Mutations in a nanobody designed against a Gordonia DUF2505 domain-containing protein

Target, the DUF2505 domain-containing protein from Gordonia: MSSKFEHSVSYPSSVSALWSLLSTEQYWRDLIAATNGDHGVLESFTLDGDTVTVITKQGVGAENLPSVVTAVRPGDLEIPRTSTFTLGGAAITGRMEASVSGAPATISGDITIAGDPAVAQYLGSANVAIPFVGGKIEKAVIEQVGHLLDAERDATVDFLGR

Starting binder, a 121-residue nanobody: QWQLVESGGGLVQAGGSLRLSCTASGFTFSRYAMGWYRQTAGNEREWVALISSRGRISYADSVKGRFTISRDNAKNTVYLQMNSLKPEDTAVYYCTASRGWMLLLGGADYWGQGTPVTVSS

This is the structural model for those sequences.
Amino acid sequence: MSSKFEHSVSYPSSVSALWSLLSTEQYWRDLIAATNGDHGVLESFTLDGDTVTVITKQGVGAENLPSVVTAVRPGDLEIPRTSTFTLGGAAITGRMEASVSGAPATISGDITIAGDPAVAQYLGSANVAIPFVGGKIEKAVIEQVGHLLDAERDATVDFLGR
Amino acid sequence: QWQLVESGGGLVQAGGSLRLSCTASGFTFSRYAMGWYRQTAGNEREWVALISSRGRISYADSVKGRFTISRDNAKNTVYLQMNSLKPEDTAVYYCTASRGWMLLLGGADYWGQGTPVTVSS
Repeated sequence: MSSKFEHSVSYPSSVSALWSLLSTEQYWRDLIAATNGDHGVLESFTLDGDTVTVITKQGVGAENLPSVVTAVRPGDLEIPRTSTFTLGGAAITGRMEASVSGAPATISGDITIAGDPAVAQYLGSANVAIPFVGGKIEKAVIEQVGHLLDAERDATVDFLGR
Repeated sequence: QWQLVESGGGLVQAGGSLRLSCTASGFTFSRYAMGWYRQTAGNEREWVALISSRGRISYADSVKGRFTISRDNAKNTVYLQMNSLKPEDTAVYYCTASRGWMLLLGGADYWGQGTPVTVSS
């Protein structure tokens, strides 16, 4: 019923340098602009002690989707994402969850950022509860998740050098 | 204004090879995943290959082992080397640039105009 993925990205920096970005609201606004353009918005940023919670939404117009997607679910898509990160000792742990509003499709993952230089490890899954084709769609999504995570890593590295 | 310009399409016999190129301008090429889609007459566009900003590559099952995607960030160019071509590969090939969640849905932020490839028996 779900397909699993694993992905790793490396940073040229320390965990503490990354935490300085993750715990800053402006970083999330800049990251969304760099990776999502006009499609994304920061809904919520909360820093409570050593835990950051971020809620974002990406709106995707139907004209920017392949016809195979609009044939299954006509119209614009809305993709809410919740990410949490907690600093503990010399590591950051986190979780992300994303869904497509009005569709039985979710992506989730656990995140560990550790080491010096820091490495982020993602372990997660995609679930598309559509009979007969859901597993095929899950595998297609998994193929693309690494590309998304690479884009987020690259944007973050640019911000670290600022 | 952004631009994606494909080249390298044409007519080739089955078993032959072609190399497609796509040169980008008007956006920061190194931050985008670059890809190729193809479309036959009367059908939906089909994903072929994608290469991330960091060089992570993925292919559609129908082309694995025959096609190779690569990118040159210094030249703002993505390539598709197509070997062992079959008549089923006949299509218009589109260059794409994508980021963010568009990548997961099989969409693209920018699309080229397409370059036709015909593979004859």

The site centered on a helical stretch of the target running from Glu143 through His147 to the acidic Asp150, Asp154 and Asp158. The binder's CDR2 loop lay along this polar surface, while CDR3 reached a more hydrophobic patch around target Val60 and Leu148. Residues were numbered sequentially along each chain, not by an antibody scheme.

All structures and binding effects described here were computed rather than measured. Each step introduced mutations into the template, the best design up to that point, and was compared with it.

In step 1, the binder was altered by M102F and L104P in CDR3, and its predicted grip loosened. Binder Met102 had rested against target Val60 and Asn64, and binder Leu104 against target Val141, Gln144, Val145 and Leu148. The variant could not be placed reliably. A rigid ring may have fitted less well than flexible methionine, but its effect could not be separated from the proline's.

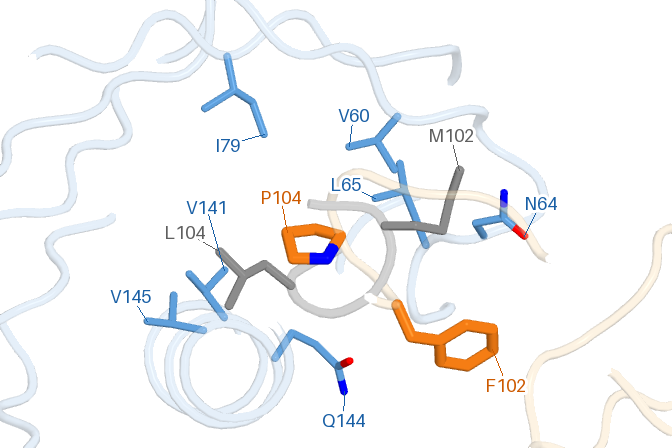
M102F and L104P near target Val60, Asn64, Gln144 and Val145, with old side chains gray, new ones orange and target residues blue. Throughout, dashed lines are the polar contacts of just the one model drawn; the discussion ignores those that don't recur across predictions.

In step 2, S52N in CDR2 and L103I in CDR3 helped predicted binding, and both entered the template. Like the serine before it, binder Asn52 hydrogen-bonded to target His147 and Asp150, but the histidine bond no longer involved backbone. The longer amide, both donor and acceptor, may have bridged this pair better. Binder Ile103 kept leucine's contact with target His147, and binder Ser58 gained a hydrogen bond to target Glu143.

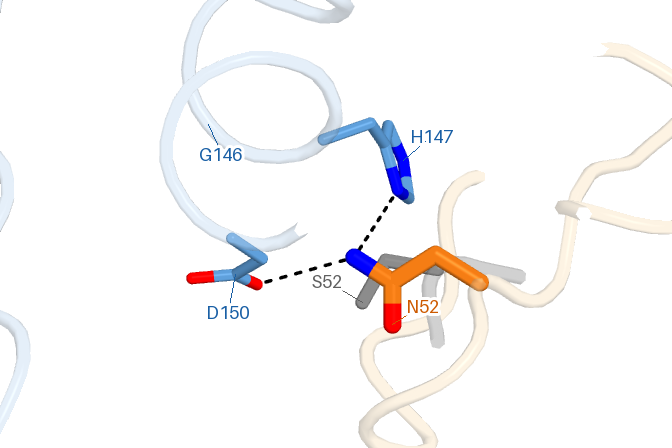
S52N beside target Gly146, His147 and Asp150.

Step 3 placed R54S and I57T in CDR2, greatly strengthening modelled binding, and both were carried forward. Binder Arg54 had lain against target Asp150, close to the like charge of target Arg153. Serine kept the aspartate contact and hydrogen-bonded to target Asp154, so relief of repulsion was a plausible contribution. Binder position 57 only grazed target His147 before and after, although a role for the threonine could not be excluded.

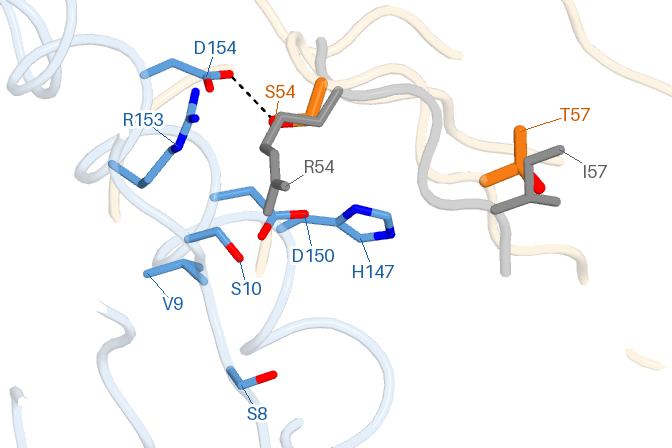
R54S and I57T with target His147, Asp150, Arg153 and Asp154.

The step 4 variant, with L104P and L105P in CDR3, showed improved predicted binding and became the template. The leucines had covered target Gln144, Val145, Leu148, Val60, Leu65 and Leu77. Binder Pro104 merely brushed target Gln144, and binder Pro105 made no lasting contact. The binder shifted, its Arg56 gaining a hydrogen bond to target His7 and its Ser58 regaining one to target Glu143 that had lapsed in step 3. A stiffer loop and this new seating may have outweighed the lost hydrophobic packing.

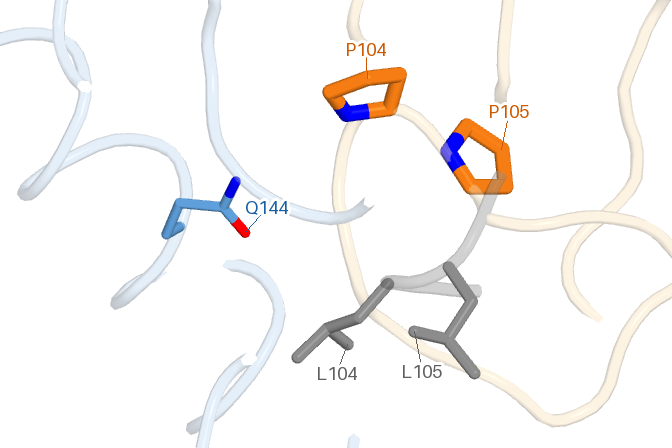
L104P and L105P near target Gln144, with the old binder superposed on the new pose.

For step 5, the mutations were N52A in CDR2 and I103R in CDR3, and the computed verdict was strongly destabilizing for binding. No dependable complex emerged. Alanine could not supply asparagine's side-chain hydrogen bonds to target His147 and Asp150, and arginine put a long, charged group where binder Ile103 had leaned on that histidine. Either could have been responsible.

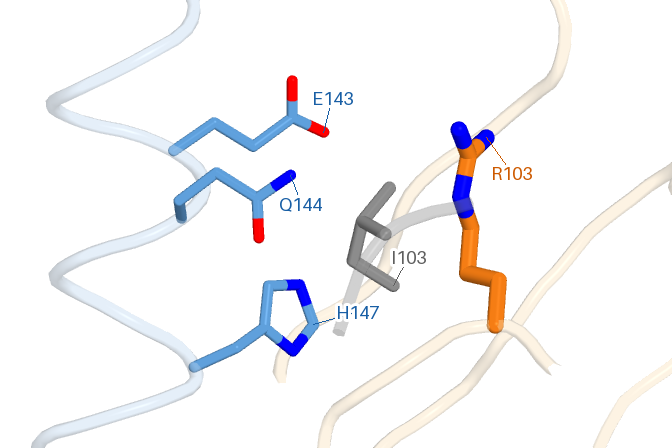
I103R near target Glu143, Gln144 and His147, overlaid on the earlier design's pose.

In step 6, the binder received S58K in CDR2 and I103V in CDR3, and its predicted hold became far weaker. Binder Ser58 had hydrogen-bonded to target Glu143 and His147. Lysine may have been too long to do so, despite a charge complementary to the glutamate, while valine offered the histidine less surface than isoleucine. The variant's own position remained uncertain.

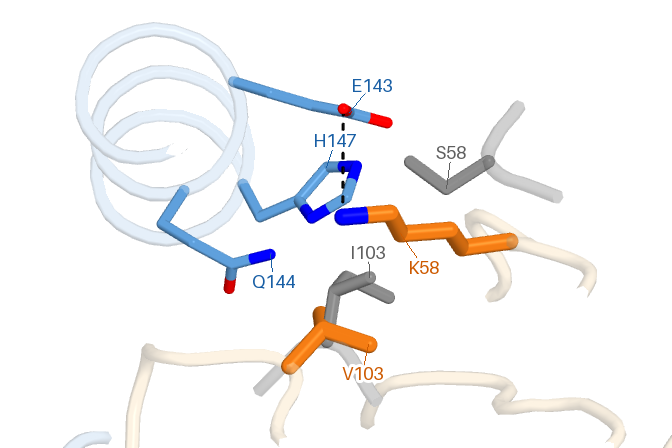
S58K and I103V beside target Glu143, Gln144 and His147.

In step 7, R56E and S58I in CDR2 severely hindered modelled binding. Binder Arg56 had formed a salt bridge with target Asp150, hydrogen-bonded to target His7 and stretched across target Gly146 and His147. Glutamate would probably repel that aspartate, and isoleucine lacked the hydroxyl of binder Ser58. No trustworthy arrangement was found to confirm either explanation.

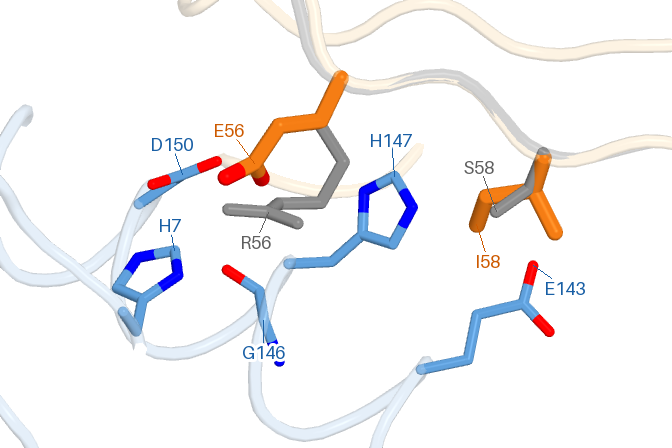
R56E and S58I near target His7, Glu143, His147 and Asp150, overlaid on the earlier design's pose.

Step 8 put I103Y and G106A into CDR3, sharply weakening predicted binding. The variant had no well-defined placement. Binder Ile103 had combined a backbone hydrogen bond to target Gln144 with packing against target His147, where tyrosine may have been too bulky. Binder Gly106 had only skimmed target Asn64, but alanine could have restricted the loop's backbone.

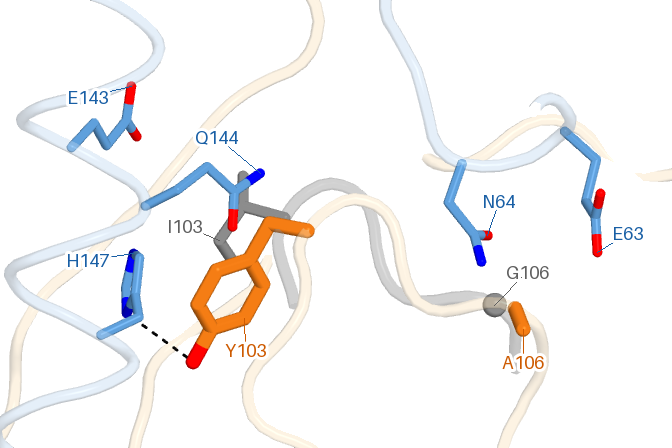
I103Y and G106A with target Asn64, Gln144 and His147.

The step 9 variant, with T57H in CDR2 and M102T in CDR3, showed greatly reduced binding in the prediction. Its contacts could not be assigned. Short, polar threonine probably could not match methionine's reach toward target Val60 and Asn64. Binder Thr57 had scarcely met target Glu143 and His147, so its contacts said little about the effect of T57H.

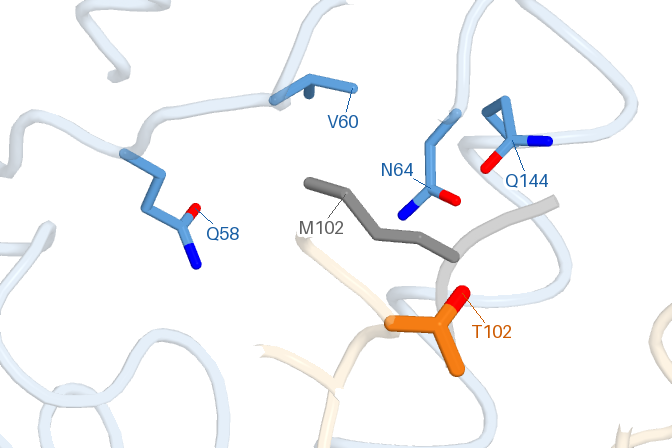
M102T near target Gln58, Val60, Asn64 and Gln144.

For step 10, the mutations were W101Y and M102F in CDR3, and the predicted effect on binding was strongly destabilizing. Binder Trp101 had nestled among target Thr35, His147, Leu148 and Ala151, hydrogen-bonding to the threonine's backbone. Tyrosine, though aromatic, may have matched neither the indole's breadth nor its donor position. As in step 1, M102F appeared in a variant that could not be placed, again without being isolated.

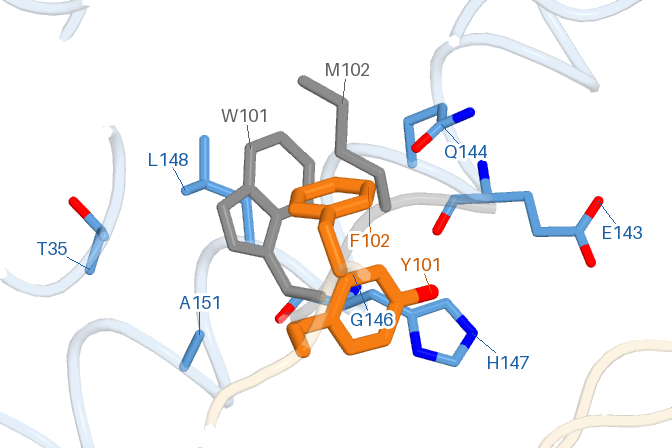
W101Y and M102F near target Thr35, His147, Leu148 and Ala151, overlaid on the earlier design's pose.

In step 11, the binder was altered by R56Q in CDR2 and I103Y in CDR3, and its computed grip loosened greatly. No clear binding mode remained. Neutral glutamine could not preserve arginine's salt bridge with target Asp150, and tyrosine may again have crowded target His147.

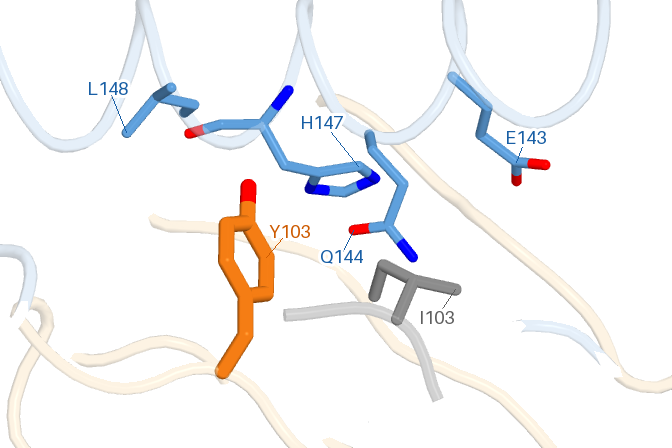
I103Y near target Gln144, His147 and Leu148, overlaid on the earlier design's pose.

In step 12, S53N in CDR2 and W101S in CDR3 greatly hindered predicted binding. The complex was poorly defined, but losing the indole would be expected to empty the space between target Thr35 and Leu148. Binder Ser53 had hydrogen-bonded to target Asp154, a bond that the longer asparagine might not have reproduced.

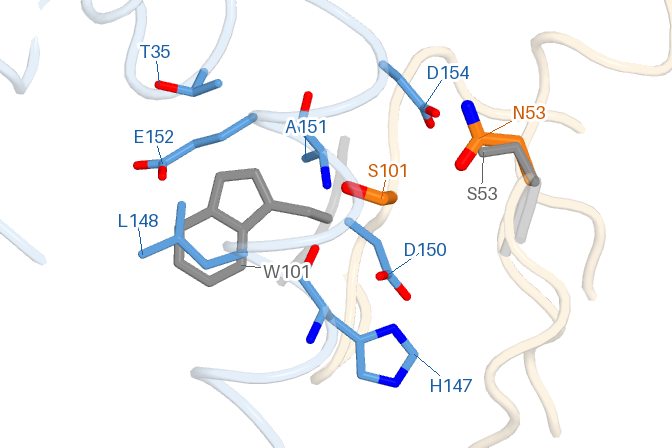
S53N and W101S near target Thr35, Leu148 and Asp154, overlaid on the earlier design's pose.

Step 13 introduced N52R and R56K into CDR2, weakening modelled binding by a wide margin. Both original residues had engaged target His147 and Asp150. The variant carried more positive charge for this acidic surface yet found no convincing orientation, suggesting that side-chain length and hydrogen-bond geometry mattered more than net charge.

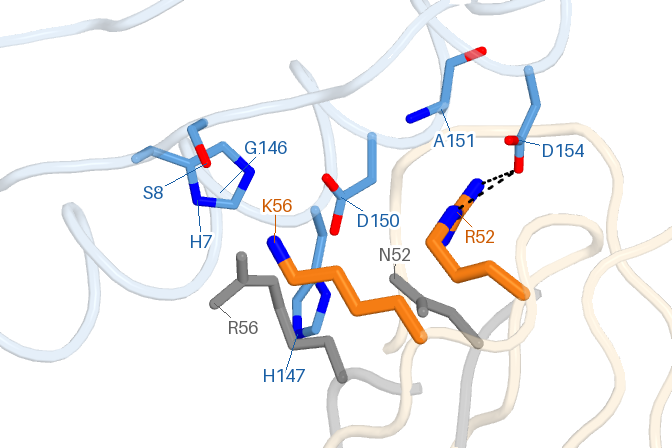
N52R and R56K beside target His7, His147 and Asp150.

The step 14 variant, with R56S in CDR2 and W101F in CDR3, showed far poorer predicted binding. Serine lacked the reach and charge with which arginine had linked target His7 and Asp150. Phenylalanine kept a ring but had no side-chain donor for the backbone of target Thr35. With no reliable structure, either loss remained a possible cause.

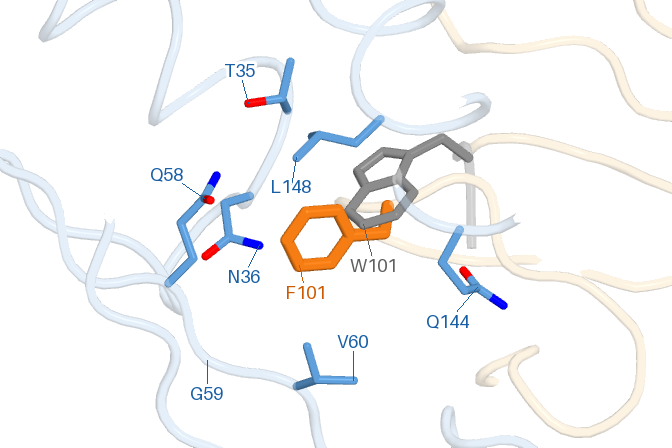
W101F with target Thr35, Asn36, Gln58, Val60 and Leu148.

For step 15, the mutations were R56S and S58R in CDR2, and the computed verdict was again strongly destabilizing for binding. The new contacts were unresolved. The swap preserved the loop's composition, suggesting that placement mattered, with the long cation beside target Asp150 and the small hydroxyl beside target Glu143 and His147.

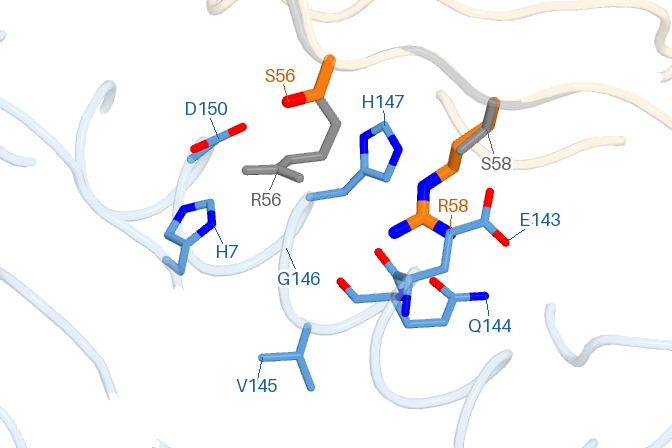
R56S and S58R near target His7, Glu143, His147 and Asp150, overlaid on the earlier design's pose.

In step 16, the binder received L50D in CDR2 and W101S in CDR3, and its predicted hold weakened sharply. It could not be positioned with any certainty. Binder Leu50 had made only glancing contact with target His147, but aspartate brought negative charge toward an already acidic helix. Serine again removed the broad surface that had met target Thr35 and Leu148, and both mutations may have contributed.

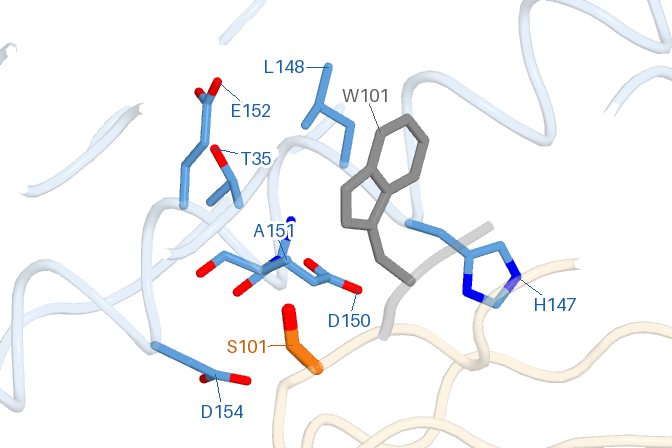
W101S near target Thr35, His147, Leu148 and Ala151, overlaid on the earlier design's pose.

In step 17, S58V in CDR2 and I103L in CDR3 severely hindered predicted binding. Binder Leu103 preserved the backbone hydrogen bond to target Gln144 and the contact with target His147, whereas binder Val58 lost serine's bonds to target Glu143 and His147. The binder shifted, and its Trp101 gave up the bond to target Thr35. New packing against target Ile79 and Leu65 apparently did not compensate. The contacts pointed to the missing hydroxyl, though S58V was not tested alone.

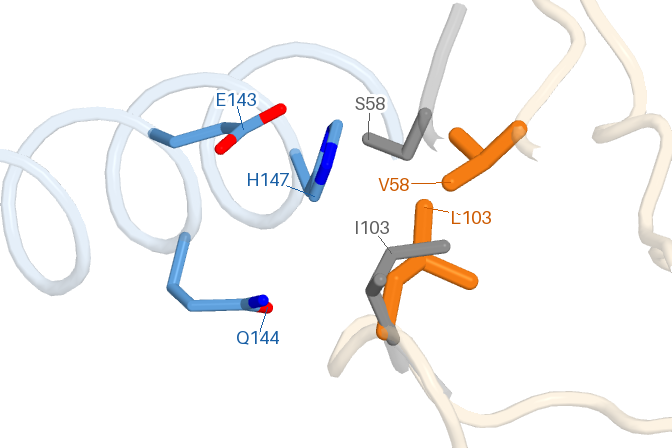
S58V and I103L beside target Glu143, Gln144 and His147.

The best design overall was the template from step 4, carrying S52N, R54S, I57T, L103I, L104P and L105P. It was predicted to bind far better than the starting nanobody, and its interface was modelled with moderate confidence.

Final sequence: QWQLVESGGGLVQAGGSLRLSCTASGFTFSRYAMGWYRQTAGNEREWVALINSSGRTSYADSVKGRFTISRDNAKNTVYLQMNSLKPEDTAVYYCTASRGWMIPPGGADYWGQGTPVTVSS

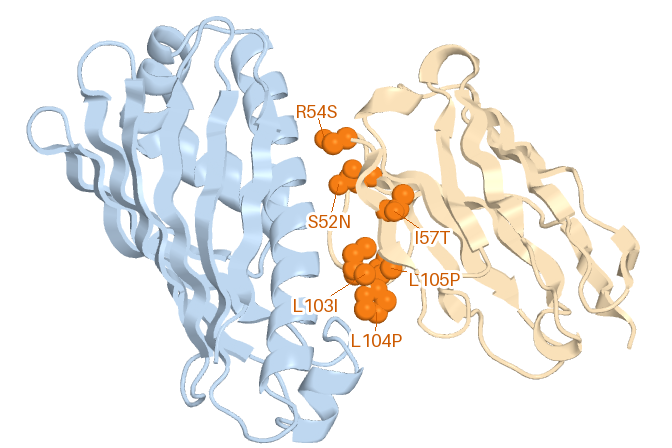
The whole final complex, with the target pale blue, the binder pale orange and side chains that differ from the start as orange spheres.

Because mutations came in pairs, preferences at single positions remained inferences. The predictions favored a binder that surrounded target His147 and offered well-placed donors to the neighboring acids. In CDR2, this meant an amide at position 52 for target His147 and Asp150, arginine at 56 for target His7 and Asp150, and small hydroxyl side chains at 53 and 58 for target Asp154 and Glu143, respectively. In CDR3, it meant tryptophan at 101 between target Thr35 and Leu148, flexible methionine at 102 against target Val60, and a medium-sized aliphatic residue such as isoleucine at 103. Prolines at binder positions 104 and 105 were together preferred to leucines, despite touching the target less. Binder Arg31 and Arg99 formed salt bridges with target Asp158 but were never varied.

The predictions disfavored designs that kept a positive side chain beside target Arg153, replaced binder Trp101, Met102, Arg56 or Ser58, or put a bulky or charged residue at binder position 103. Against this target, they favored exact polar fit over simply adding positive charge or hydrophobic surface.